Editing a nanobody against diaminopimelate epimerase

Target, diaminopimelate epimerase from Pseudomonadota (possibly a single domain): MKLKFSKMHGLGNDFMVIDGVRQTVSLTPEQIRLLGNRQLGIGFDQLLLVEPAREAGHDFRYRIFNNDGGEVEQCGNGARCFAKFVRDQGLTGKSRIEVETRAA

Starting nanobody, numbered sequentially along the chain: QVQLVESGGGLVQAGDSLRLSCAASGLDIYNSVMGWFRQAPGREREFVASIFEALGVEYGTDSVKGRFAISRDNAKNTMYLQMNSLKPEDTAVYYCAALRITKGGRLERYWGQGTQVTVSS

This is the structural model for those sequences.
């Protein structure tokens, strides 16, 4: 497996951003903790996983994980990084993107 | 007991290549984050590159980007650092390091004893 990712920064936070639309991604909380380690891993405040929306009427959803491996519901800086990533990767041509952000 | 043993250091000239090895015992390099650090005289130890083989993730510092490549031989439980286009500023003791999650859920980090790389102009 070769995981493709982008390292991004926004408003004092840094992110590991993963395109989960064009690649199949499955990460355990332990793997996220290892990746998030700033000494040997990639190092990040949060990991942002972009996925296809589950529900009609939405373009994408994103999931956010803290570097301790825990999933969180929302992060304002994560939303900005998500929007930039989606446009930069050409995942949509829309000027306004409908986002499914509900945490389970 | 985890042990990391570096080898392959030496004295080379600027522009030369060198390959470092890190043989690991007591841990599986596939499921660990493996990496290289270096420490030049009078400076703090700095990160060079790392690999998380299970996810196919590699990451390296900008100063060695395009010149150094990290790799592994899982059958030998050994990590490598291929160093090309060496410069005098690459002179340092190079350390192998590993990071894993223990059964108790804690991150544990291990260090080798280091191997000297000296690049003369």
């Amino acid at each position: 497996m070769k995981l493709k990712f982008s390292k991004m920064h926004g408003l004092g936070n840094d992110f590991m951003v993963i395109d989960g639309v064009r690649q199949t991604v499955s990460l355990t909380p332990e793997q996220i903790r290892l990746l998030g380690n700033r000494q040997l891993g990639i190092g990040f405040d949060q990991l942002l996983l972009v996925e296809p929306a589950r529900e009609a009427g939405h373009d994408f959803r994103y999931r956010i994980f803290n570097n301790d491996g825990g999933e969180v519901e929302q992060c304002g800086n994560g939303a900005r990084c998500f929007a930039k990533f989606v446009r930069d990767q050409g995942l949509t041509g829309k000027s306004r993107i409908e986002v499914e952000t509900r945490a389970a | 007991q985890v042990q990391l043993v570096e080898s392959g250091g030496g004295l080379v000239q600027a522009g030369d290549s060198l390959r470092l090895s890190c043989a690991a015992s007591g841990l599986d390099i596939y499921n660990s984050v493996m990496g290289w650090f270096r420490q030049a005289p009078g400076r703090e130890r700095e990160f060079v590159a790392s690999i998380f083989e299970a996810l196919g993730v590699e990451y390296g510092t900008d100063s060695v980007k395009g010149r150094f490549a990290i790799s592994r031989d899982n059958a030998k439980n050994t990590m490598y650092l291929q160093m090309n286009s060496l410069k005098p500023e690459d002179t340092a003791v190079y350390y192998c390091a590993a990071l894993r999650i223990t059964k108790g859920g804690r991150l544990e980090r291990y260090w080798g004893q280091g191997t000297q790389v000296t690049v003369s102009s």

All structures and binding outcomes here are computer predictions, not measurements.

1. What do V57A in CDR2 and L99G, L107I and R109L in CDR3 do to the starting nanobody? The candidate ranks far lower than the reference, the best design so far, and has no reliable predicted position on the target. In the reference, binder Val57 rests on target Leu3, Phe5, Leu35 and Ile42, while the CDR3 residues together cover target Leu34, Asn37 and Leu40. Alanine and glycine probably remove too much nonpolar surface, though no edit is tested alone.

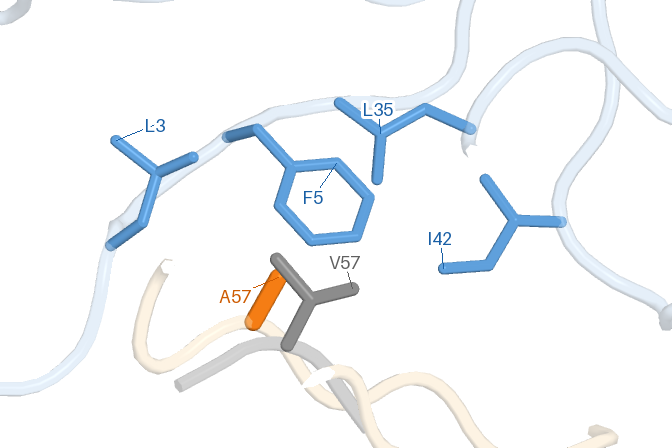
V57A beside target Leu3, Phe5, Leu35 and Ile42, with the old side chain gray, the new one orange and target residues blue. Throughout, dashed lines are the polar contacts of just the one model drawn; the text counts only contacts that most of the models share.

2. How do L55M and Y59K in CDR2 fare with I101R and R106E in CDR3? They come out behind in the prediction. Binder Met55 keeps leucine's contacts with target Leu27, Gln31 and Leu35 but loses the backbone hydrogen bond to Leu3. Binder Lys59 trades packing against target Ile42 for a hydrogen bond to the Gly41 backbone, and binder position 106 loses a faint contact with target Arg33. Where binder Ile101 lay against target Glu30, Arg33 and Leu34, arginine keeps only Glu30 and brings a positive charge near Arg33. Repulsion and lost packing may both contribute.

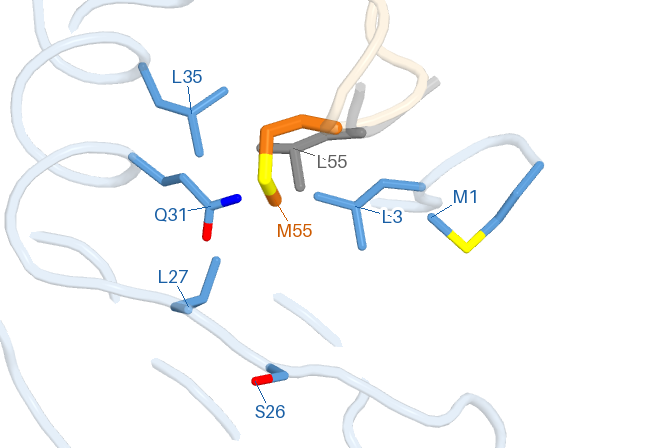
L55M with target Leu3, Leu27, Gln31 and Leu35.

3. What follows from V57I in CDR2 with G105I and R106Y in CDR3? This candidate falls far behind, and its placement is uncertain. In the reference, binder Val57 sits in the target's nonpolar patch around Phe5, and the backbone of binder Gly105 hydrogen-bonds to target Arg33, which binder Arg106 only grazes. A branched isoleucine may deny CDR3 a shape that glycine allows, but the other edits could matter too.

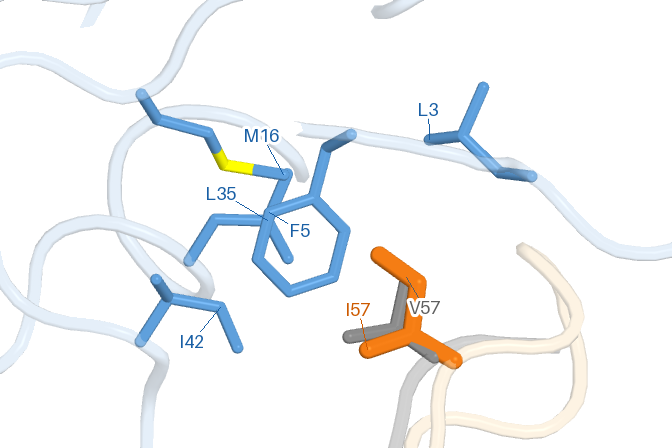
V57I among target Leu3, Phe5, Met16, Leu35 and Ile42.

4. What does R109M in CDR3 do alone? It ranks higher and is carried forward in the new reference. Binder Arg109 lay against target Leu40, whereas methionine reaches both Gln39 and Leu40. Binder Phe37 also gains contact with target Gln39, and binder Ser50 packs against target Leu40. A flexible, uncharged side chain probably suits the surroundings of this leucine better than a charged one.

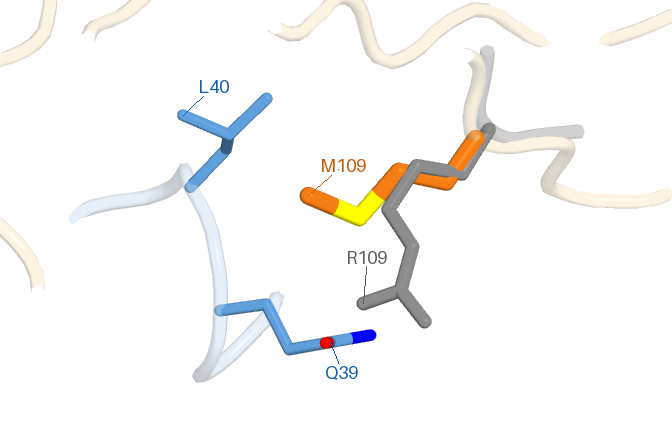
R109M next to target Gln39 and Leu40.

5. Where do Y30R and V33M in CDR1, plus L107E in CDR3, leave the design? It ranks about level, so the reference stays. Binder Met33 extends valine's contacts with target Leu34 and Leu40 to Leu35 and Gly41. Binder Glu107 exchanges packing against target Leu34 for a salt bridge with Arg33 and a hydrogen bond to Asn37. Binder position 30 has no lasting contact in either form. The added contacts do not explain the unchanged ranking.

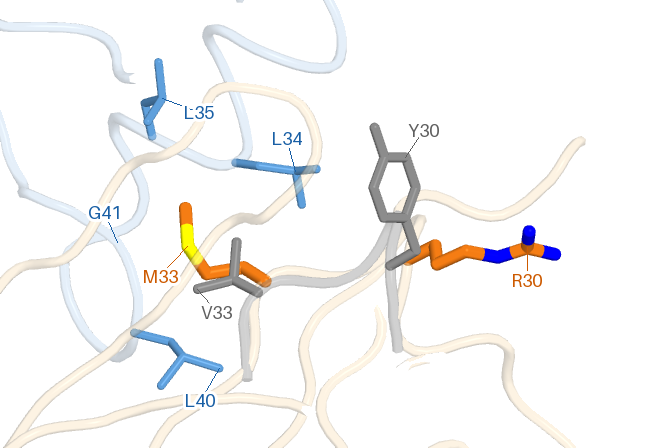
V33M and Y30R, shown with target Leu34, Leu35, Leu40 and Gly41.

6. How does G35S in CDR1 compare? The edit comes out behind in the prediction. Glycine and serine both just brush target Leu40, but their neighbors shift. Binder Val33 loses its contact with that leucine, binder Ser50 loses its hydrogen bond to the leucine's backbone, and binder Phe37 leaves target Gln39. Even a small side chain here seems to disturb the fit, despite new contacts from binder Glu58 and Tyr59 to target Lys2 and Phe5.

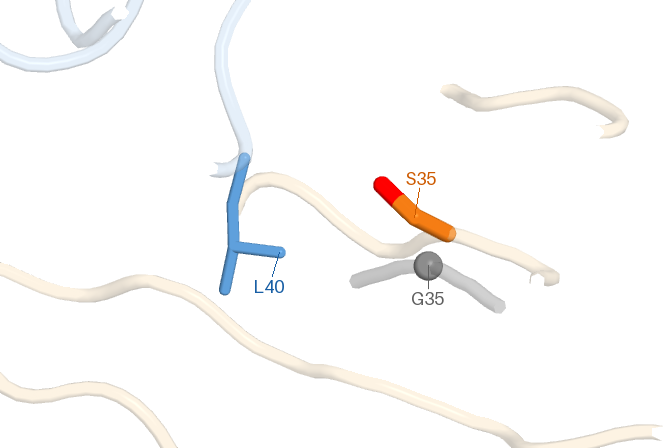
G35S near target Leu40.

7. What happens when G35L in CDR1 joins G56W and Y59L in CDR2? The candidate ranks much lower, with no dependable model of the complex. In the reference, binder Gly35 lies near target Leu40, binder Gly56 shares a backbone hydrogen bond with target Met1, and binder Tyr59 covers target Ile42. Bulky replacements for both glycines may crowd the interface.

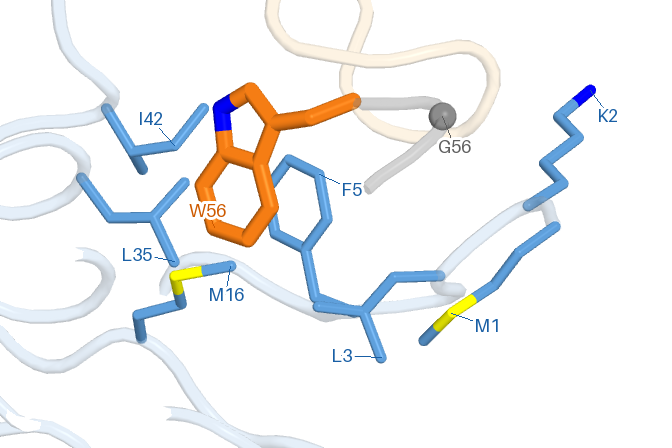
G56W laid onto the reference pose, near target Met1, Lys2, Leu3 and Phe5.

8. What about V33Y in CDR1 with F52Y and L55Y in CDR2? These come out far behind, and the prediction settles on no clear arrangement. The original binder residues cover a largely nonpolar surface that includes target Leu27, Leu34, Leu35 and Leu40. Tyrosines add bulk and hydroxyl groups, which are costly to bury without partners and may be hard to accommodate together.

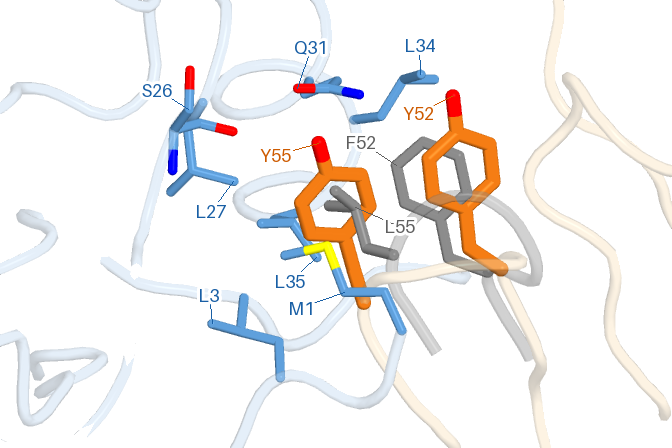
L55Y and F52Y overlaid on the reference pose, with target Leu27, Gln31, Leu34 and Leu35.

9. How does a candidate with G35L, F52N, L99F and R100K, spanning all three CDRs, rank? It ranks far lower and cannot be placed with confidence. In the reference, binder Phe52 lies along target helix residues Gln31, Leu34 and Leu35, and binder Leu99 meets target Leu34, Asn37 and Leu40. Binder Gly35 and Arg100 make only glancing contacts. A polar asparagine against the helix and extra bulk around target Leu40 are both plausible causes.

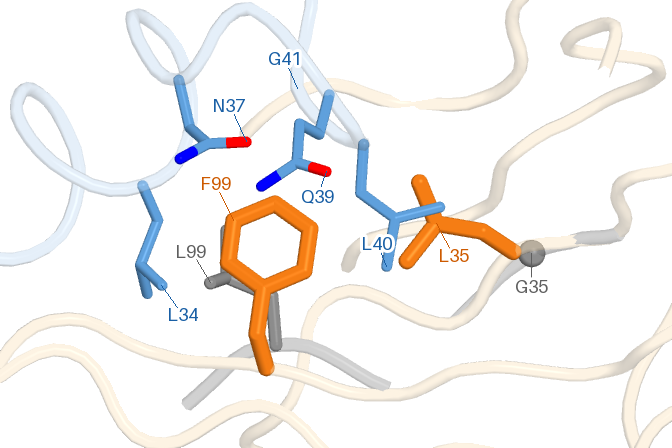
L99F and G35L on the reference pose, beside target Leu34, Asn37 and Leu40.

10. What comes of V33I in CDR1 with F52P and L55V in CDR2? The design drops far behind in the prediction, leaving its new contacts unknown. Binder Val33, Phe52 and Leu55 normally cover the target helix around Leu34 and Leu35. Proline and valine shorten the reach of CDR2, and proline also restricts its backbone, so the loop may no longer fit.

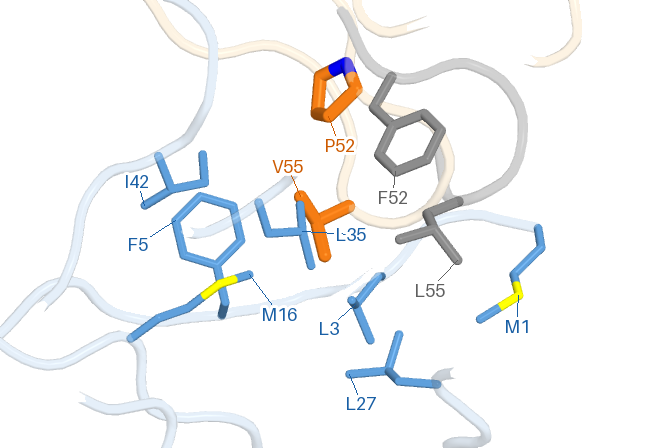
L55V and F52P set on the reference pose, with target Leu3, Leu27 and Leu35.

11. What is the effect of F52V in CDR2 by itself? It ranks far lower. The ring of binder Phe52 spans target Gln31, Leu34 and Leu35, whereas valine scarcely reaches Leu35. Nonpolar character alone is evidently not enough: valine is probably too short, or branches too near the backbone, to meet this helix.

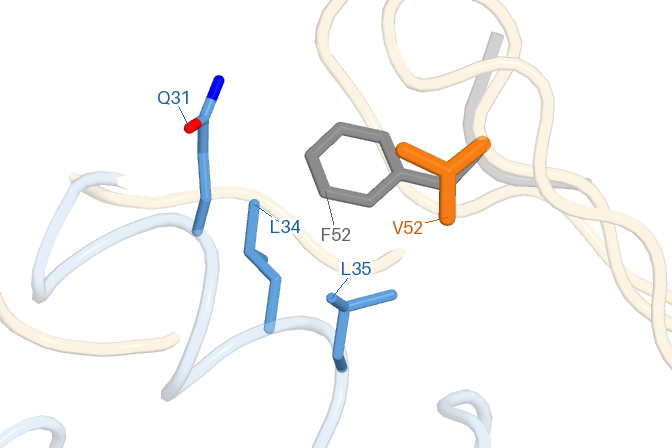
F52V facing target Gln31, Leu34 and Leu35.

12. How do F52Y and L55H in CDR2 combine with G105E in CDR3? Together they come out far behind, without a trustworthy placement. Binder Phe52 and Leu55 both rest on target Leu35 in the reference, and more polar replacements may suit it poorly. Glutamate could in principle pair with target Arg33, but binder Gly105 already engages that residue through its backbone, which a side chain might distort.

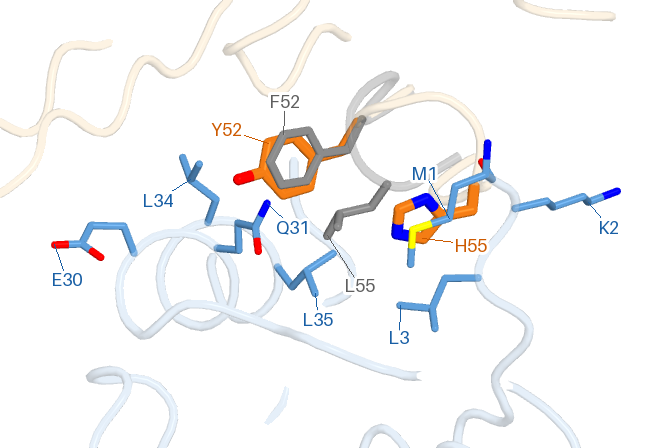
L55H and F52Y laid over the reference pose, near target Leu3, Gln31, Leu34 and Leu35.

13. Where do M34E, G56E and G105N, one in each CDR, land? They rank far below the reference, and no convincing complex emerges. Binder Gly56 and Gly105 had made backbone hydrogen bonds to target Met1 and Arg33, respectively. Binder Met34 hardly contacts target Leu40, but this position usually points into a nanobody's core, where a charge could destabilize the fold.

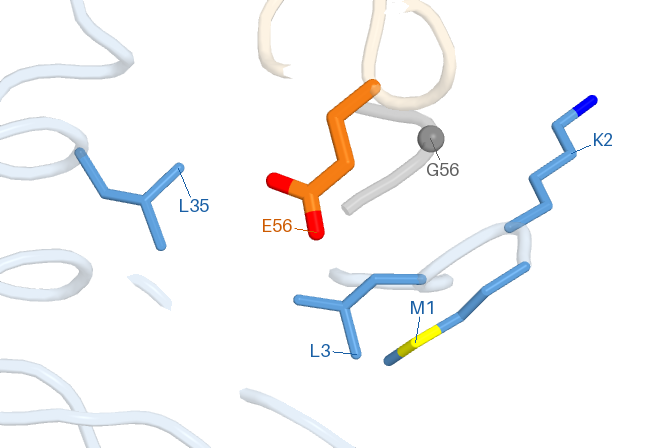
G56E on the reference pose, alongside target Met1, Lys2, Leu3 and Leu35.

14. What does F52L in CDR2 do on its own? It comes out about even in the prediction and is not adopted. Leucine keeps the contact with target Leu35 while giving up Gln31 and Leu34, and binder Ile101 gains contact with target Arg33. Set beside F52V, this suggests that an aromatic ring is dispensable if the side chain still reaches the helix.

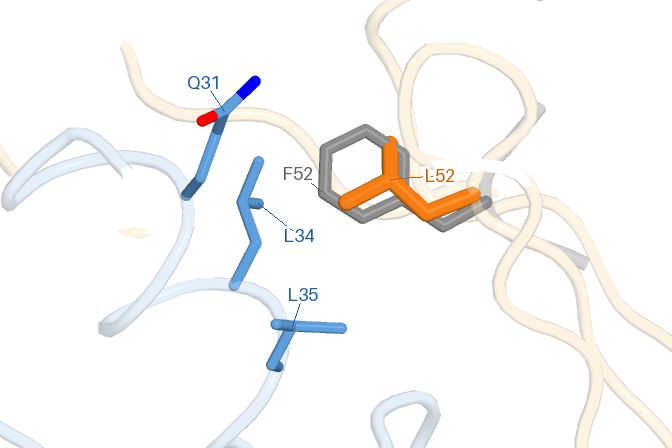
F52L facing target Gln31, Leu34 and Leu35.

15. How do V33M, F52L and L107E, one per CDR, fare together? The candidate comes out ahead and becomes the reference, retaining R109M. Binder Met33 adds target Leu35 and Gly41 to valine's contacts, binder Leu52 holds target Leu34 and Leu35, and binder Glu107 leaves target Leu34 to hydrogen-bond with Asn37. Target Leu40 gains binder Phe47 as a partner and loses binder Leu99. These edits made little difference in candidates 5 and 14, so perhaps the smaller leucine complements the longer methionine, although the absence of Y30R could also matter.

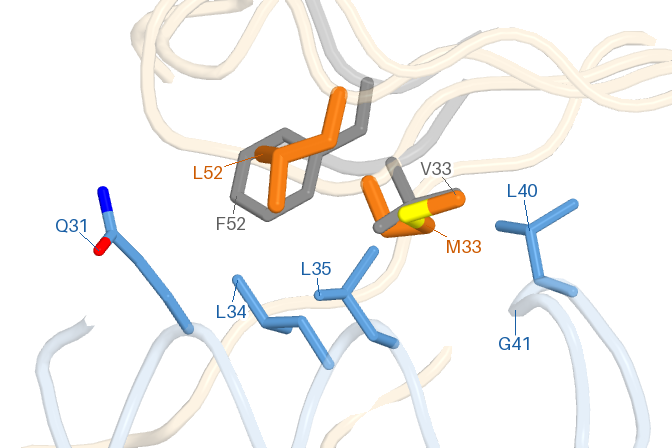
V33M and F52L with target Gln31, Leu34, Leu35, Leu40 and Gly41.

16. What results from N31R in CDR1, L55K and G56E in CDR2, and L99F in CDR3? This set ranks much lower, and its position on the target is unresolved. In the reference, binder Leu55 and Gly56 hydrogen-bond to the backbone of target Leu3, binder Leu99 meets target Leu34 and Asn37, and binder Asn31 skims target Leu34. Lysine brings a charge to where binder Leu55 covered target Leu27 and Leu35, one likely cost among several.

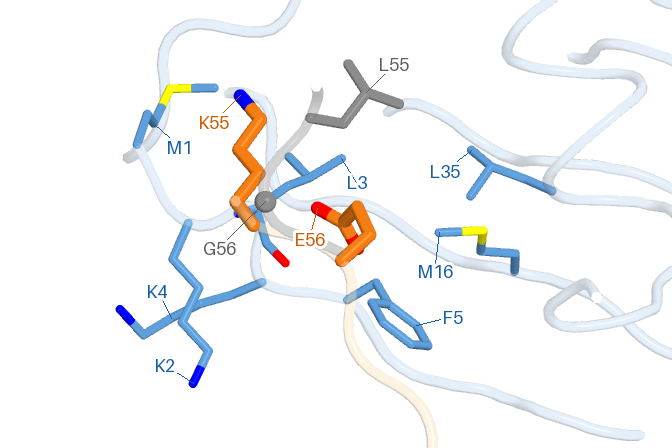
L55K and G56E overlaid on the reference pose, near target Lys2, Leu3, Lys4 and Leu35.

17. What happens with E53A, G56N and V57L in CDR2 and G104R in CDR3? The candidate ranks higher, and all four edits are kept. Binder Asn56 preserves glycine's backbone hydrogen bond to target Leu3 and adds packing against Lys2, which binder Glu58 now contacts too. Binder Leu57 keeps target Leu3 and Leu35 and swaps Ile42 for Phe5, while binder Leu55 loses its backbone bond to target Leu3. Binder positions 53 and 104 make no stable contact before or after. A closer fit along the target's N-terminal segment may explain the gain, but no single edit can be credited.

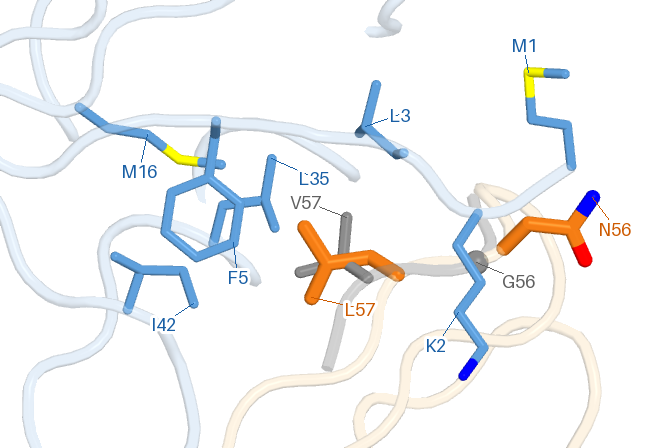
V57L and G56N among target Lys2, Leu3, Phe5, Leu35 and Ile42.

Candidate 17 is the best design overall. It carries V33M, F52L, E53A, G56N, V57L, G104R, L107E and R109M, ranks far higher than the start, and has a confidently predicted interface.

Its sequence: QVQLVESGGGLVQAGDSLRLSCAASGLDIYNSMMGWFRQAPGREREFVASILAALNLEYGTDSVKGRFAISRDNAKNTMYLQMNSLKPEDTAVYYCAALRITKRGREEMYWGQGTQVTVSS

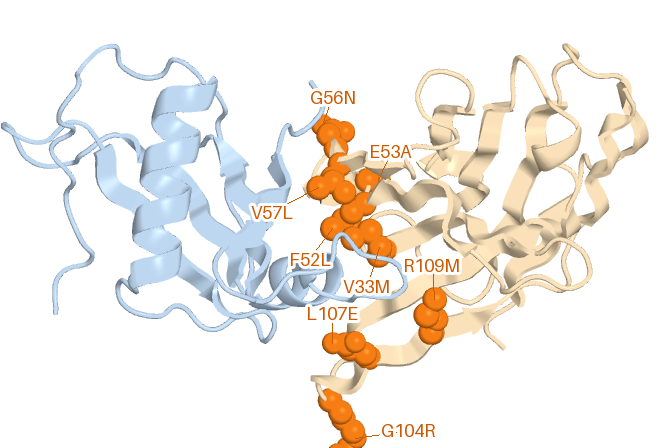
The whole final complex, with the target pale blue, the binder pale orange and side chains that differ from the start as orange spheres.

Against this target, the predictions favor a mostly nonpolar interface with polar partners at its edges. Target Leu40 is surrounded by binder Met33, Phe37, Phe47, Ala97 and Met109, with binder Ser50 hydrogen-bonding to its backbone. Methionine in place of arginine at 109 is the one gain traced to a single edit. The target's helix leucines, Leu34 and Leu35, and nearby Leu3, Phe5 and Ile42 are best covered by hydrophobic side chains with enough reach: binder Leu52, Leu55, Leu57, Tyr59, Leu99 and Ile101. At the edges, binder Glu58 and Glu107 pair with target Lys2 and Arg33, while binder Asn56 and Gly105 supply backbone hydrogen bonds.

The predictions argue most directly against valine at binder position 52 and serine in place of binder Gly35. Less certainly, since these edits came in groups, they disfavor polar or charged residues at binder position 55, a positive charge at 101, glycine or phenylalanine at 99, and replacing Gly105.